# Designing a minibinder against a DUF4174 domain-containing protein

The target is a DUF4174 domain-containing protein from Aureimonas.

Target sequence: MKWTLLMASLILMAGLSTASAQSDLDALRWKNRILVLFAPSADDPAFVRQSRTLLADREALAERELVVLGVAGDRVETLYGDPKARHEAAALRRHFGQAAASPFEAILIGKDGGVKWRRDAPFDIGGLNAVIDAMPMRRALR

Starting binder sequence: GMSEEEIRKFMVRAYEGFRKIMIEAQEKYGANAEGYLKGVEKFVEEMEKNLTPEEKELVEKMLKEMDDPDSEYRKFFENQ

The predicted pose of the binder on its target:
């Protein structure tokens, strides 16, 4: 009985945790979903446009418990939310296999620390919201 | 046995409890392997203490299905 329950817990939770290496993002695990926007520079047109569209509806970000980080060149900026730790661009790029001057990419990380979604071009905010709202805990709130 | 609705409510409640326990363990022991293990240990203790026999039987069924990538139980916990 105890072994069976321990195994159920470990399997259920291990299957949710696909994070390979420990990272600064671990401080956000279980608390927030994370959207990381990578760009070669802060004035990259895709990065600027995506940042603007995300921040146009901060309430939607808050409702979905998002923290949004921008990694432009060698700098990290918290675009929305509380980052809960200092984040370093080089460390984040290594963690996600990103070159130092890689093109725009957006990565959505779930509360379990797993990558849920990647896009290599600016994306529709409605699509992002729909992906998050389809998650079982979001559906339970409806 | 439990209806589909009752199972869904149980899974939601269990995951919320798990998440809260993991946050507390992370705060106490660190956002690292120790915090993860301490949180899992606490969650197992809470389940053994608080689950009804019917709920324990459900957890055992869920375990048997976790090797199946098409399992609705596995999908629920992997998509958070």
């Amino acid at each position: 009985m105890k072994w069976t329950l321990l195994m159920a817990s470990l399997i259920l939770m291990a299957g949710l945790s696909t994070a390979s290496a420990q990272s600064d993002l671990d401080a956000l695990r279980w608390k927030n979903r994370i959207l990381v926007l990578f760009a070669p520079s802060a004035d990259d047109p895709a990065f600027v446009r995506q940042s603007r569209t995300l921040l146009a509806d901060r309430e939607a970000l808050a409702e979905r418990e998002l923290v949004v980080l921008g990694v432009a060149g060698d700098r990290v900026e918290t675009l929305y939310g509380d980052p809960k730790a200092r984040h370093e661009a080089a460390a984040l790029r290594r963690h996600f296999g990103q070159a130092a001057a890689s093109p725009f990419e957006a990565i959505l990380i779930g509360k379990d620390g797993g990558v849920k979604w990647r896009r290599d071009a600016p994306f529709d905010i409605g699509g992002l919201n729909a992906v998050i709202d389809a998650m079982p805990m979001r559906r339970a709130l409806r | 046995g439990m209806s589909e609705e009752e199972i869904r409510k149980f899974m939601v409640r269990a995951y919320e409890g798990f998440r809260k326990i993991m946050i507390e363990a992370q705060e106490k022991y660190g956002a690292n392997a120790e915090g993860y293990l301490k949180g899992v240990e606490k969650f197992v203790e809470e389940m053994e203490k608080n689950l009804t026999p019917e709920e324990k039987e459900l957890v055992e069924k869920m375990l048997k299905e976790m090797d199946d990538p098409d399992s609705e139980y596995r999908k629920f916990f992997e998509n958070q």

All structures and binding outcomes described here are computed predictions, not measurements.

Design 1. The starting binder, the first parent, receives F77K in helix 4, where F77 rests against target L16. Computed binding goes down sharply, and no reliable pose emerges. A charged lysine is probably a poor substitute for a nonpolar ring beside leucine.

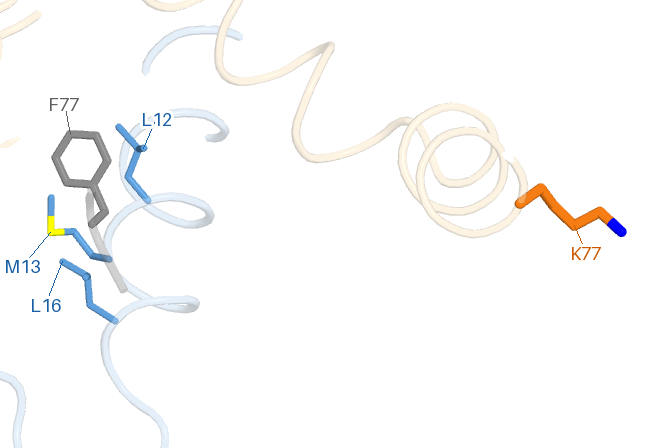
F77K overlaid on the parent's pose near target L12, M13 and L16, with the old side chain gray, the new one orange and target residues blue. In every panel, a dashed line is a polar contact in that particular model; the text goes by what most predictions agree on, which may be fewer bonds.

Design 2. Q80Y replaces the binder's last residue, whose backbone hydrogen-bonds to that of target K111. The predicted effect is strongly negative, leaving the binder's placement uncertain. Tyrosine offers the same backbone groups, so its bulky ring may be the problem.

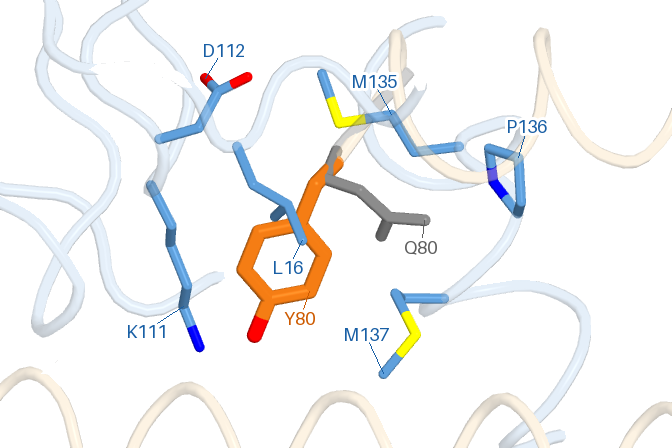
Q80Y beside target K111, D112 and M135 to M137.

Design 3. E48D+Q80H changes E48 in helix 2, which only grazes target M1, and Q80, the backbone partner of target K111. Predicted affinity falls steeply, with no dependable pose. A ring at position 80 may again fit badly, though E48D could contribute.

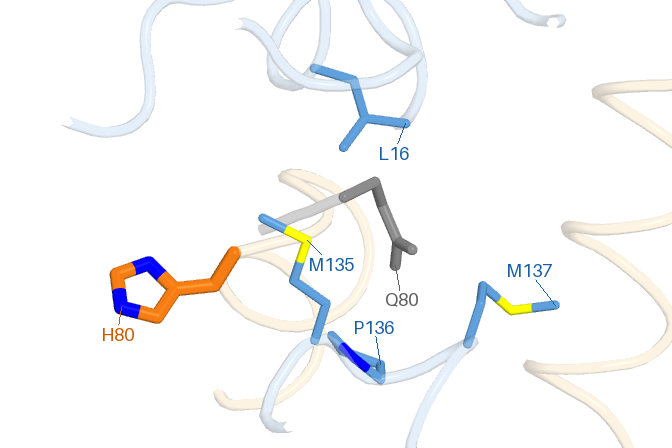
Q80H overlaid on the parent's pose, near target L16 and M135 to M137.

Design 4. V44A trims a helix 2 residue that has no consistent target contact. Computed binding is essentially unchanged, and the parent stays. A44 lies against target T4 and A8, while binder M47 and E60 reach target W3 and binder Q26 loses its hydrogen bond to target D26. New contacts alone evidently do not guarantee a better prediction.

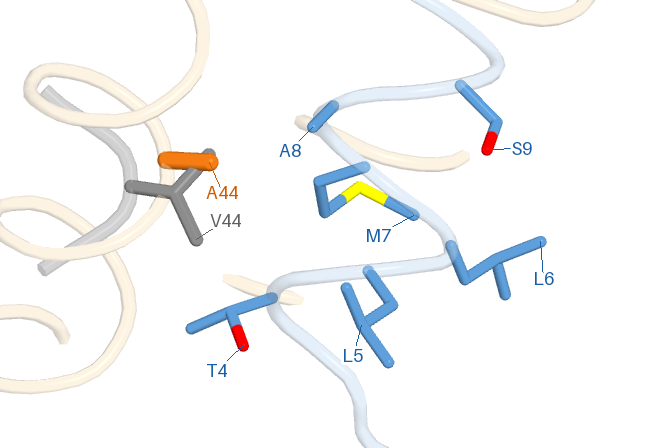
V44A alongside target residues T4 to S9.

Design 5. M66K+N79D puts charges at M66 in helix 3, which has no lasting target contact, and at loop residue N79, which touches target P136. The predicted effect is large and negative, and the complex is poorly defined. Lysine might disturb the binder's own packing, or aspartate might sit badly against proline; the pair cannot separate these possibilities.

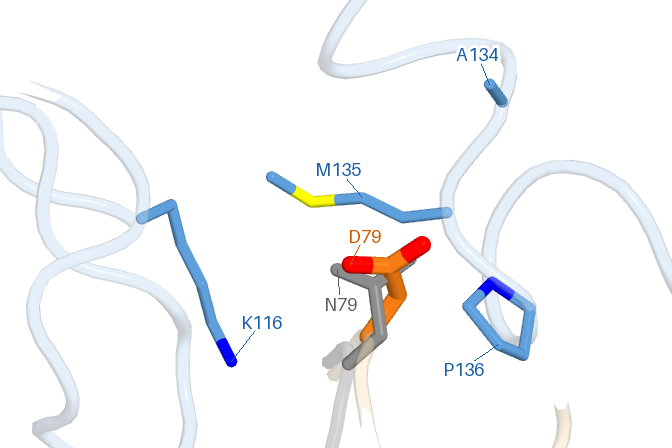
N79D near target K116 and A134 to P136.

Design 6. Y15F+I23L alters helix 1, where Y15 contacts target M137 and I23 contacts target W30 and K31. Predicted affinity falls a long way, and the binder cannot be placed reliably. Either the missing hydroxyl or the shifted branch could be responsible, so even conservative replacements carry risk.

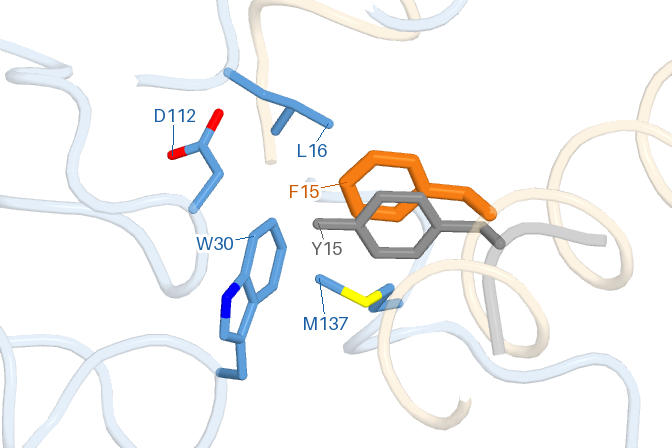
Y15F with target L16, W30, D112 and M137.

Design 7. M22Y+E27W brings aromatic rings to helix 1, where M22 leans on target W30 and E27 forms a salt bridge with target K31. Computed binding goes down heavily, without a trustworthy pose. Tryptophan cannot keep the salt bridge, and either ring may crowd this patch.

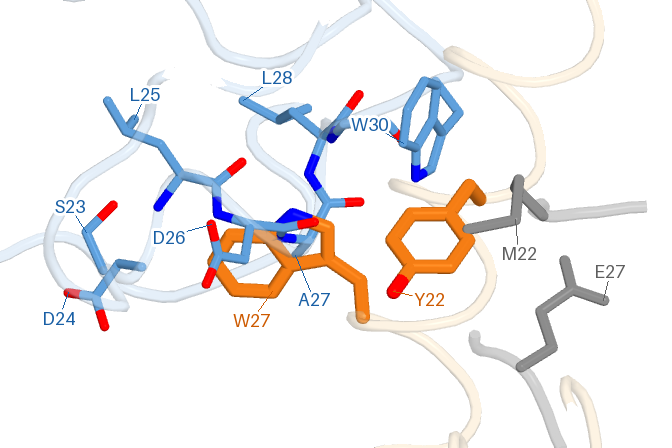
M22Y+E27W overlaid on the parent's pose, along target S23 to W30.

Design 8. Q80N shortens the terminal side chain by one carbon, at the residue that pairs with the backbone of target K111. Predicted affinity rises, and this design becomes the parent. N80 keeps that pairing, bonds through its backbone to target R33, and both touches target M137 and hydrogen-bonds to its backbone. Binder Q26 loses its bond to target D26. A compact amide seems to fit here better than a longer one or a ring.

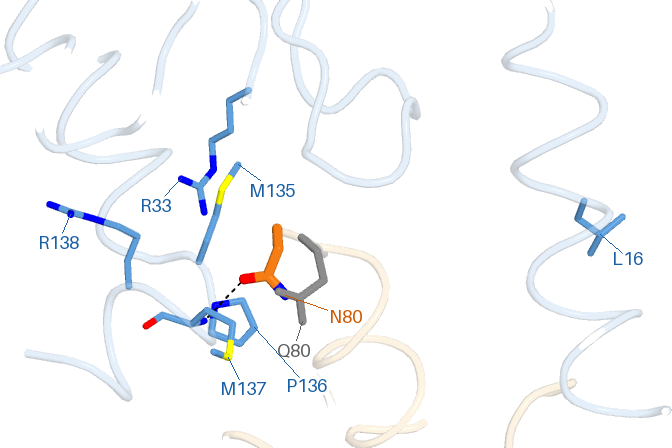
Q80N among target L16, R33 and M135 to R138.

Design 9. E48Q+K75R changes E48, which in this parent touches and hydrogen-bonds to target W3, and K75 in helix 4, which brushes target P136. The predicted effect is severely negative, with no clear binding arrangement. Neutral glutamine may accept the hydrogen bond less well, but K75R could also matter.

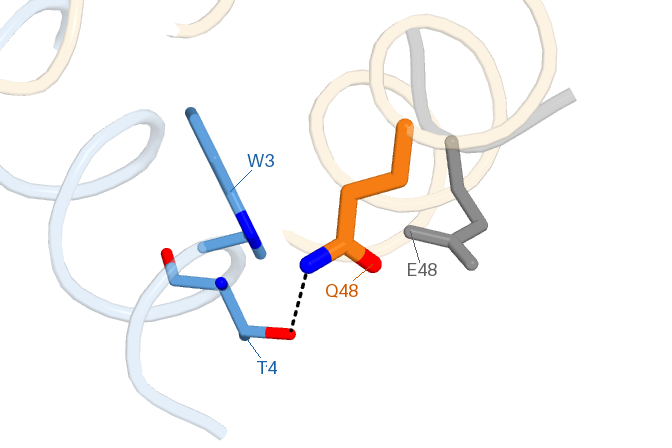
E48Q next to target W3 and T4.

Design 10. Y36E+V40R adds charges to helix 2, where Y36 touches target G15 and bonds to its backbone, and V40 contacts target I11. Computed binding goes up, and both replacements pass into the new parent. E36 forms a salt bridge with target R29, hydrogen-bonds to target W30 and touches target T18, while R40 lies along target I11 and A14. Binder Q26, A31 and V44 also gain contacts, with target R29, A27 and I11 respectively. Glutamate plausibly complements the positive charge while arginine's long stem covers nonpolar surface, but neither earns the credit alone.

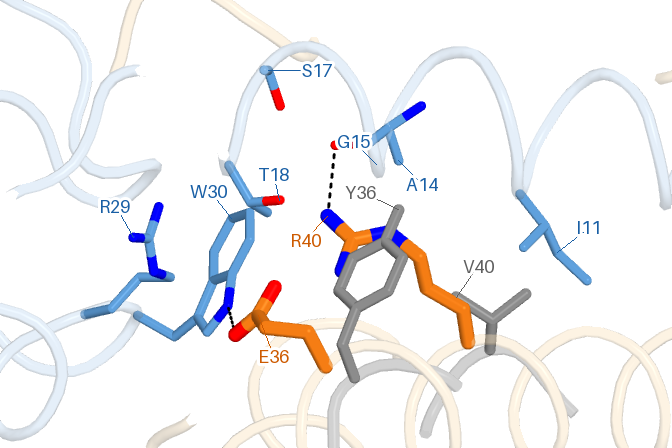
Y36E+V40R facing target I11, A14, G15, T18, R29 and W30.

Design 11. M22I+E41W replaces M22, which sits against target W30, and E41 in helix 2, which scarcely reaches target I11. Predicted affinity falls sharply, and the pose becomes uncertain. Isoleucine's branch near the backbone may fit poorly, or the added tryptophan may be too bulky.

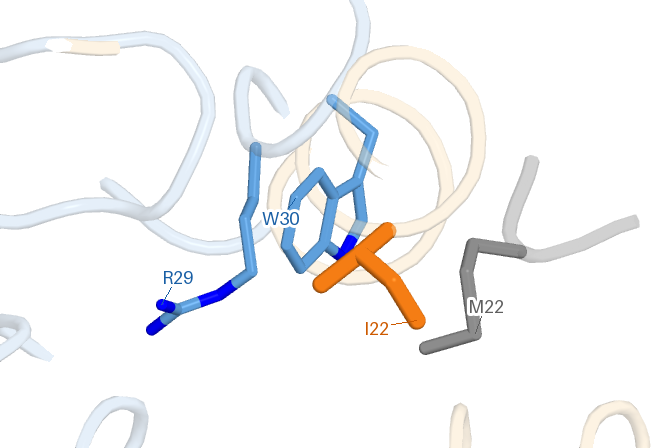
M22I overlaid on the parent's pose, beside target R29 and W30.

Design 12. M22L changes the same neighbor of target W30 by itself. The predicted effect is neutral, so the parent keeps methionine. L22 still contacts that tryptophan, although binder A31 leaves target A27. Leucine apparently supplies a comparable nonpolar surface.

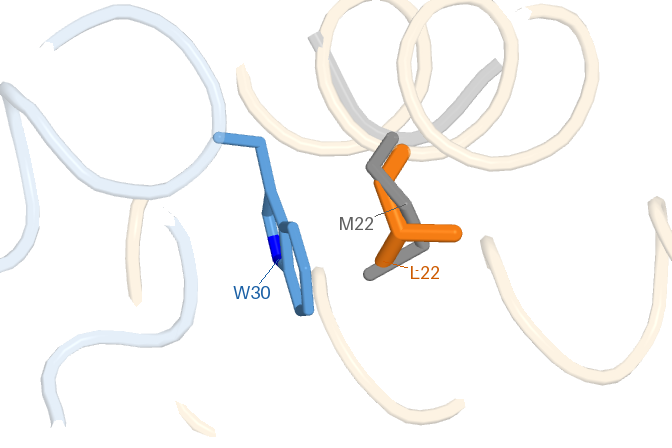
M22L against target W30.

Design 13. R19T removes a helix 1 arginine that touches target W30, bonds to its backbone and lies near the like-charged target K111. Computed binding holds about level, and the replacement is not carried forward. T19 retains the packing but not the hydrogen bond, a loss perhaps offset by reduced charge repulsion.

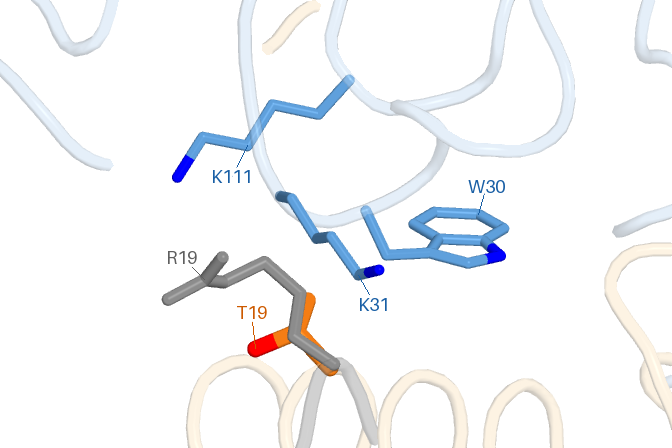
R19T near target W30, K31 and K111.

Design 14. R40F+L63F places rings at R40, which covers target I11 and A14, and at L63 in helix 3, which meets target L6 and L10. Predicted affinity falls greatly, and no convincing complex is modelled. Although these target residues are nonpolar, a rigid ring may be the wrong shape at either site.

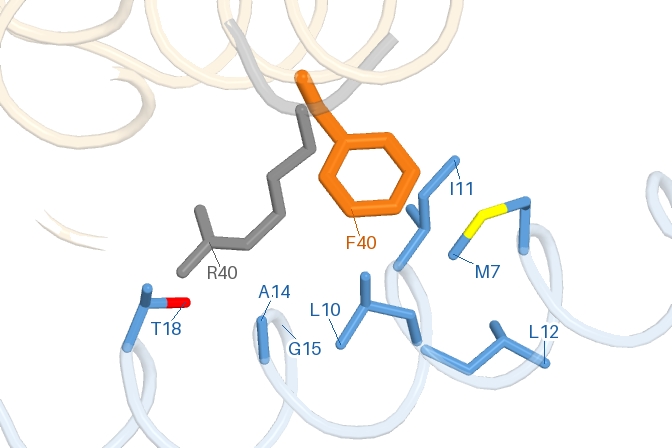
R40F overlaid on the parent's pose, near target L10, I11, A14 and T18.

Design 15. Q26D+L63V shortens Q26 in helix 1, which bonds to the backbone of target R29, and L63, the partner of target L6 and L10. Computed binding goes down, and the pose shifts. D26 forms a salt bridge with target R29, but V63 only skims target A8. Binder R8 reaches target A140, while binder E36 loses its bond to target W30 and binder V44 leaves target I11. The losses seem to outweigh the new charge pair.

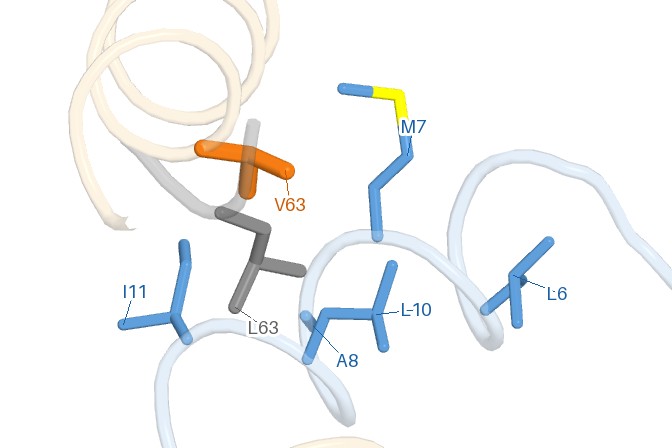
L63V with target L6, M7, A8, L10 and I11.

Design 16. R40M substitutes an uncharged, flexible chain for the arginine lying on target I11 and A14. The predicted effect is strongly negative. M40 makes no persistent contact, and binder V44 and E60 part from target I11 and W3 respectively, despite new contacts elsewhere. Arginine therefore appears to help seat helix 2 in this parent, in a way that a nonpolar chain alone does not.

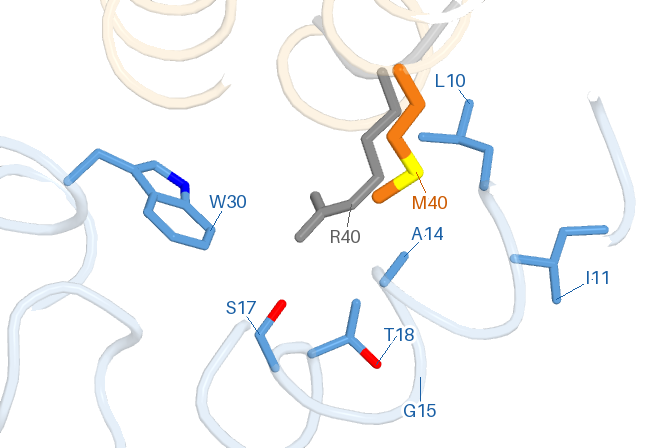
R40M near target I11, A14, T18 and W30.

Design 17. M47L changes a helix 2 residue that touches target M7. Predicted affinity hardly moves, and the parent is retained. L47 has no regular target contact and binder A31 leaves target A27, suggesting that these contacts contribute little.

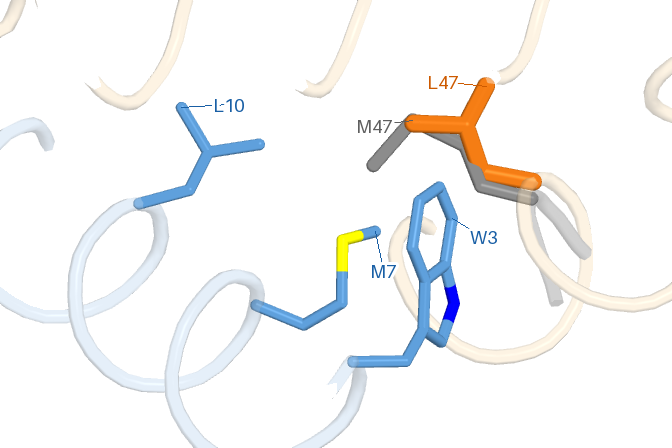
M47L beside target W3, M7 and L10.

Design 18. R40Y+N80D replaces R40, on target I11 and A14, and N80, which engages target R33 and M137. Computed binding goes down steeply, with no settled pose. Aspartate lacks the amide's hydrogen-bond donor, which may matter near the target backbone, but design 16 suggests that losing arginine could be enough.

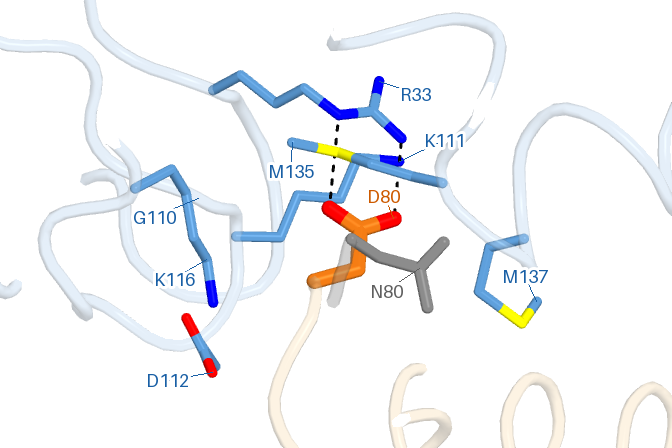
N80D among target R33, K111, D112, K116 and M137.

Design 19. F76E puts an acid in place of the helix 4 ring that covers target P136 and M137. Predicted affinity falls far below the parent's. E76 retains only the proline contact. Binder E16 leaves target M137 and binder N80 loses its bond to target R33, while binder R19 now touches target K111. The ring probably holds the binder's C-terminal end against this nonpolar patch.

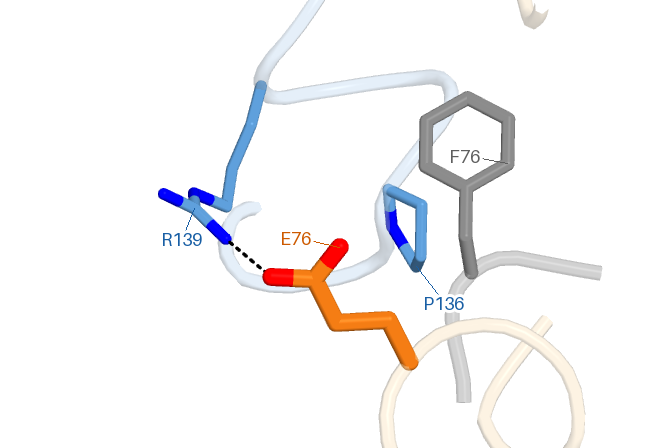
F76E near target P136 and R139, with the parent overlaid on the new pose.

The best overall is design 10, which carries Y36E+V40R+Q80N. Its predicted binding is far better than the starting binder's, and its interface is modelled with confidence.

Final binder sequence: GMSEEEIRKFMVRAYEGFRKIMIEAQEKYGANAEGELKGREKFVEEMEKNLTPEEKELVEKMLKEMDDPDSEYRKFFENN

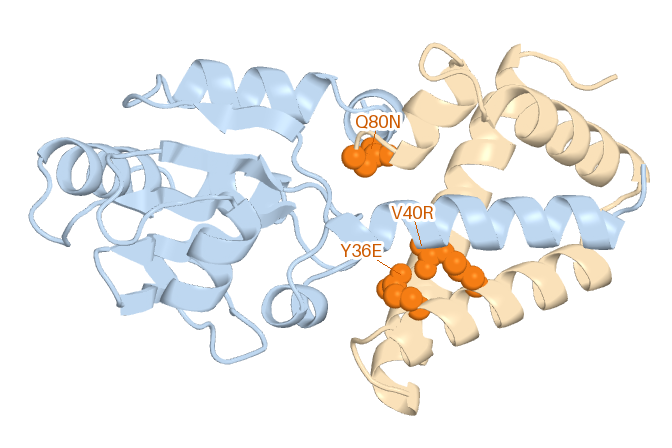
The whole final complex, with the target pale blue, the binder pale orange and the side chains of Y36E+V40R+Q80N as orange spheres.

The predictions favor a binder that surrounds target W30 with nonpolar surface, here from F18, M22, I23 and the stem of R19. Leucine serves about as well at position 22, as does threonine at 19. They also favor E36, opposite target R29 and W30, together with R40 along target I11 and A14. Binder V44 and L63 provide aliphatic packing on the target's N-terminal helix, while position 47 accepts methionine or leucine. Around target P136 and M137, the favored arrangement keeps rings at binder positions 15 and 76 and a short, neutral amide at 80.

The predictions argue against an acid at 76, lysine at 77, tyrosine at 80 and methionine in place of R40. Added rings at 22, 27, 40, 41 and 63, a shorter chain at 63, and histidine or aspartate at 80 also deserve caution, although each appears only in a pair and its own effect remains unknown.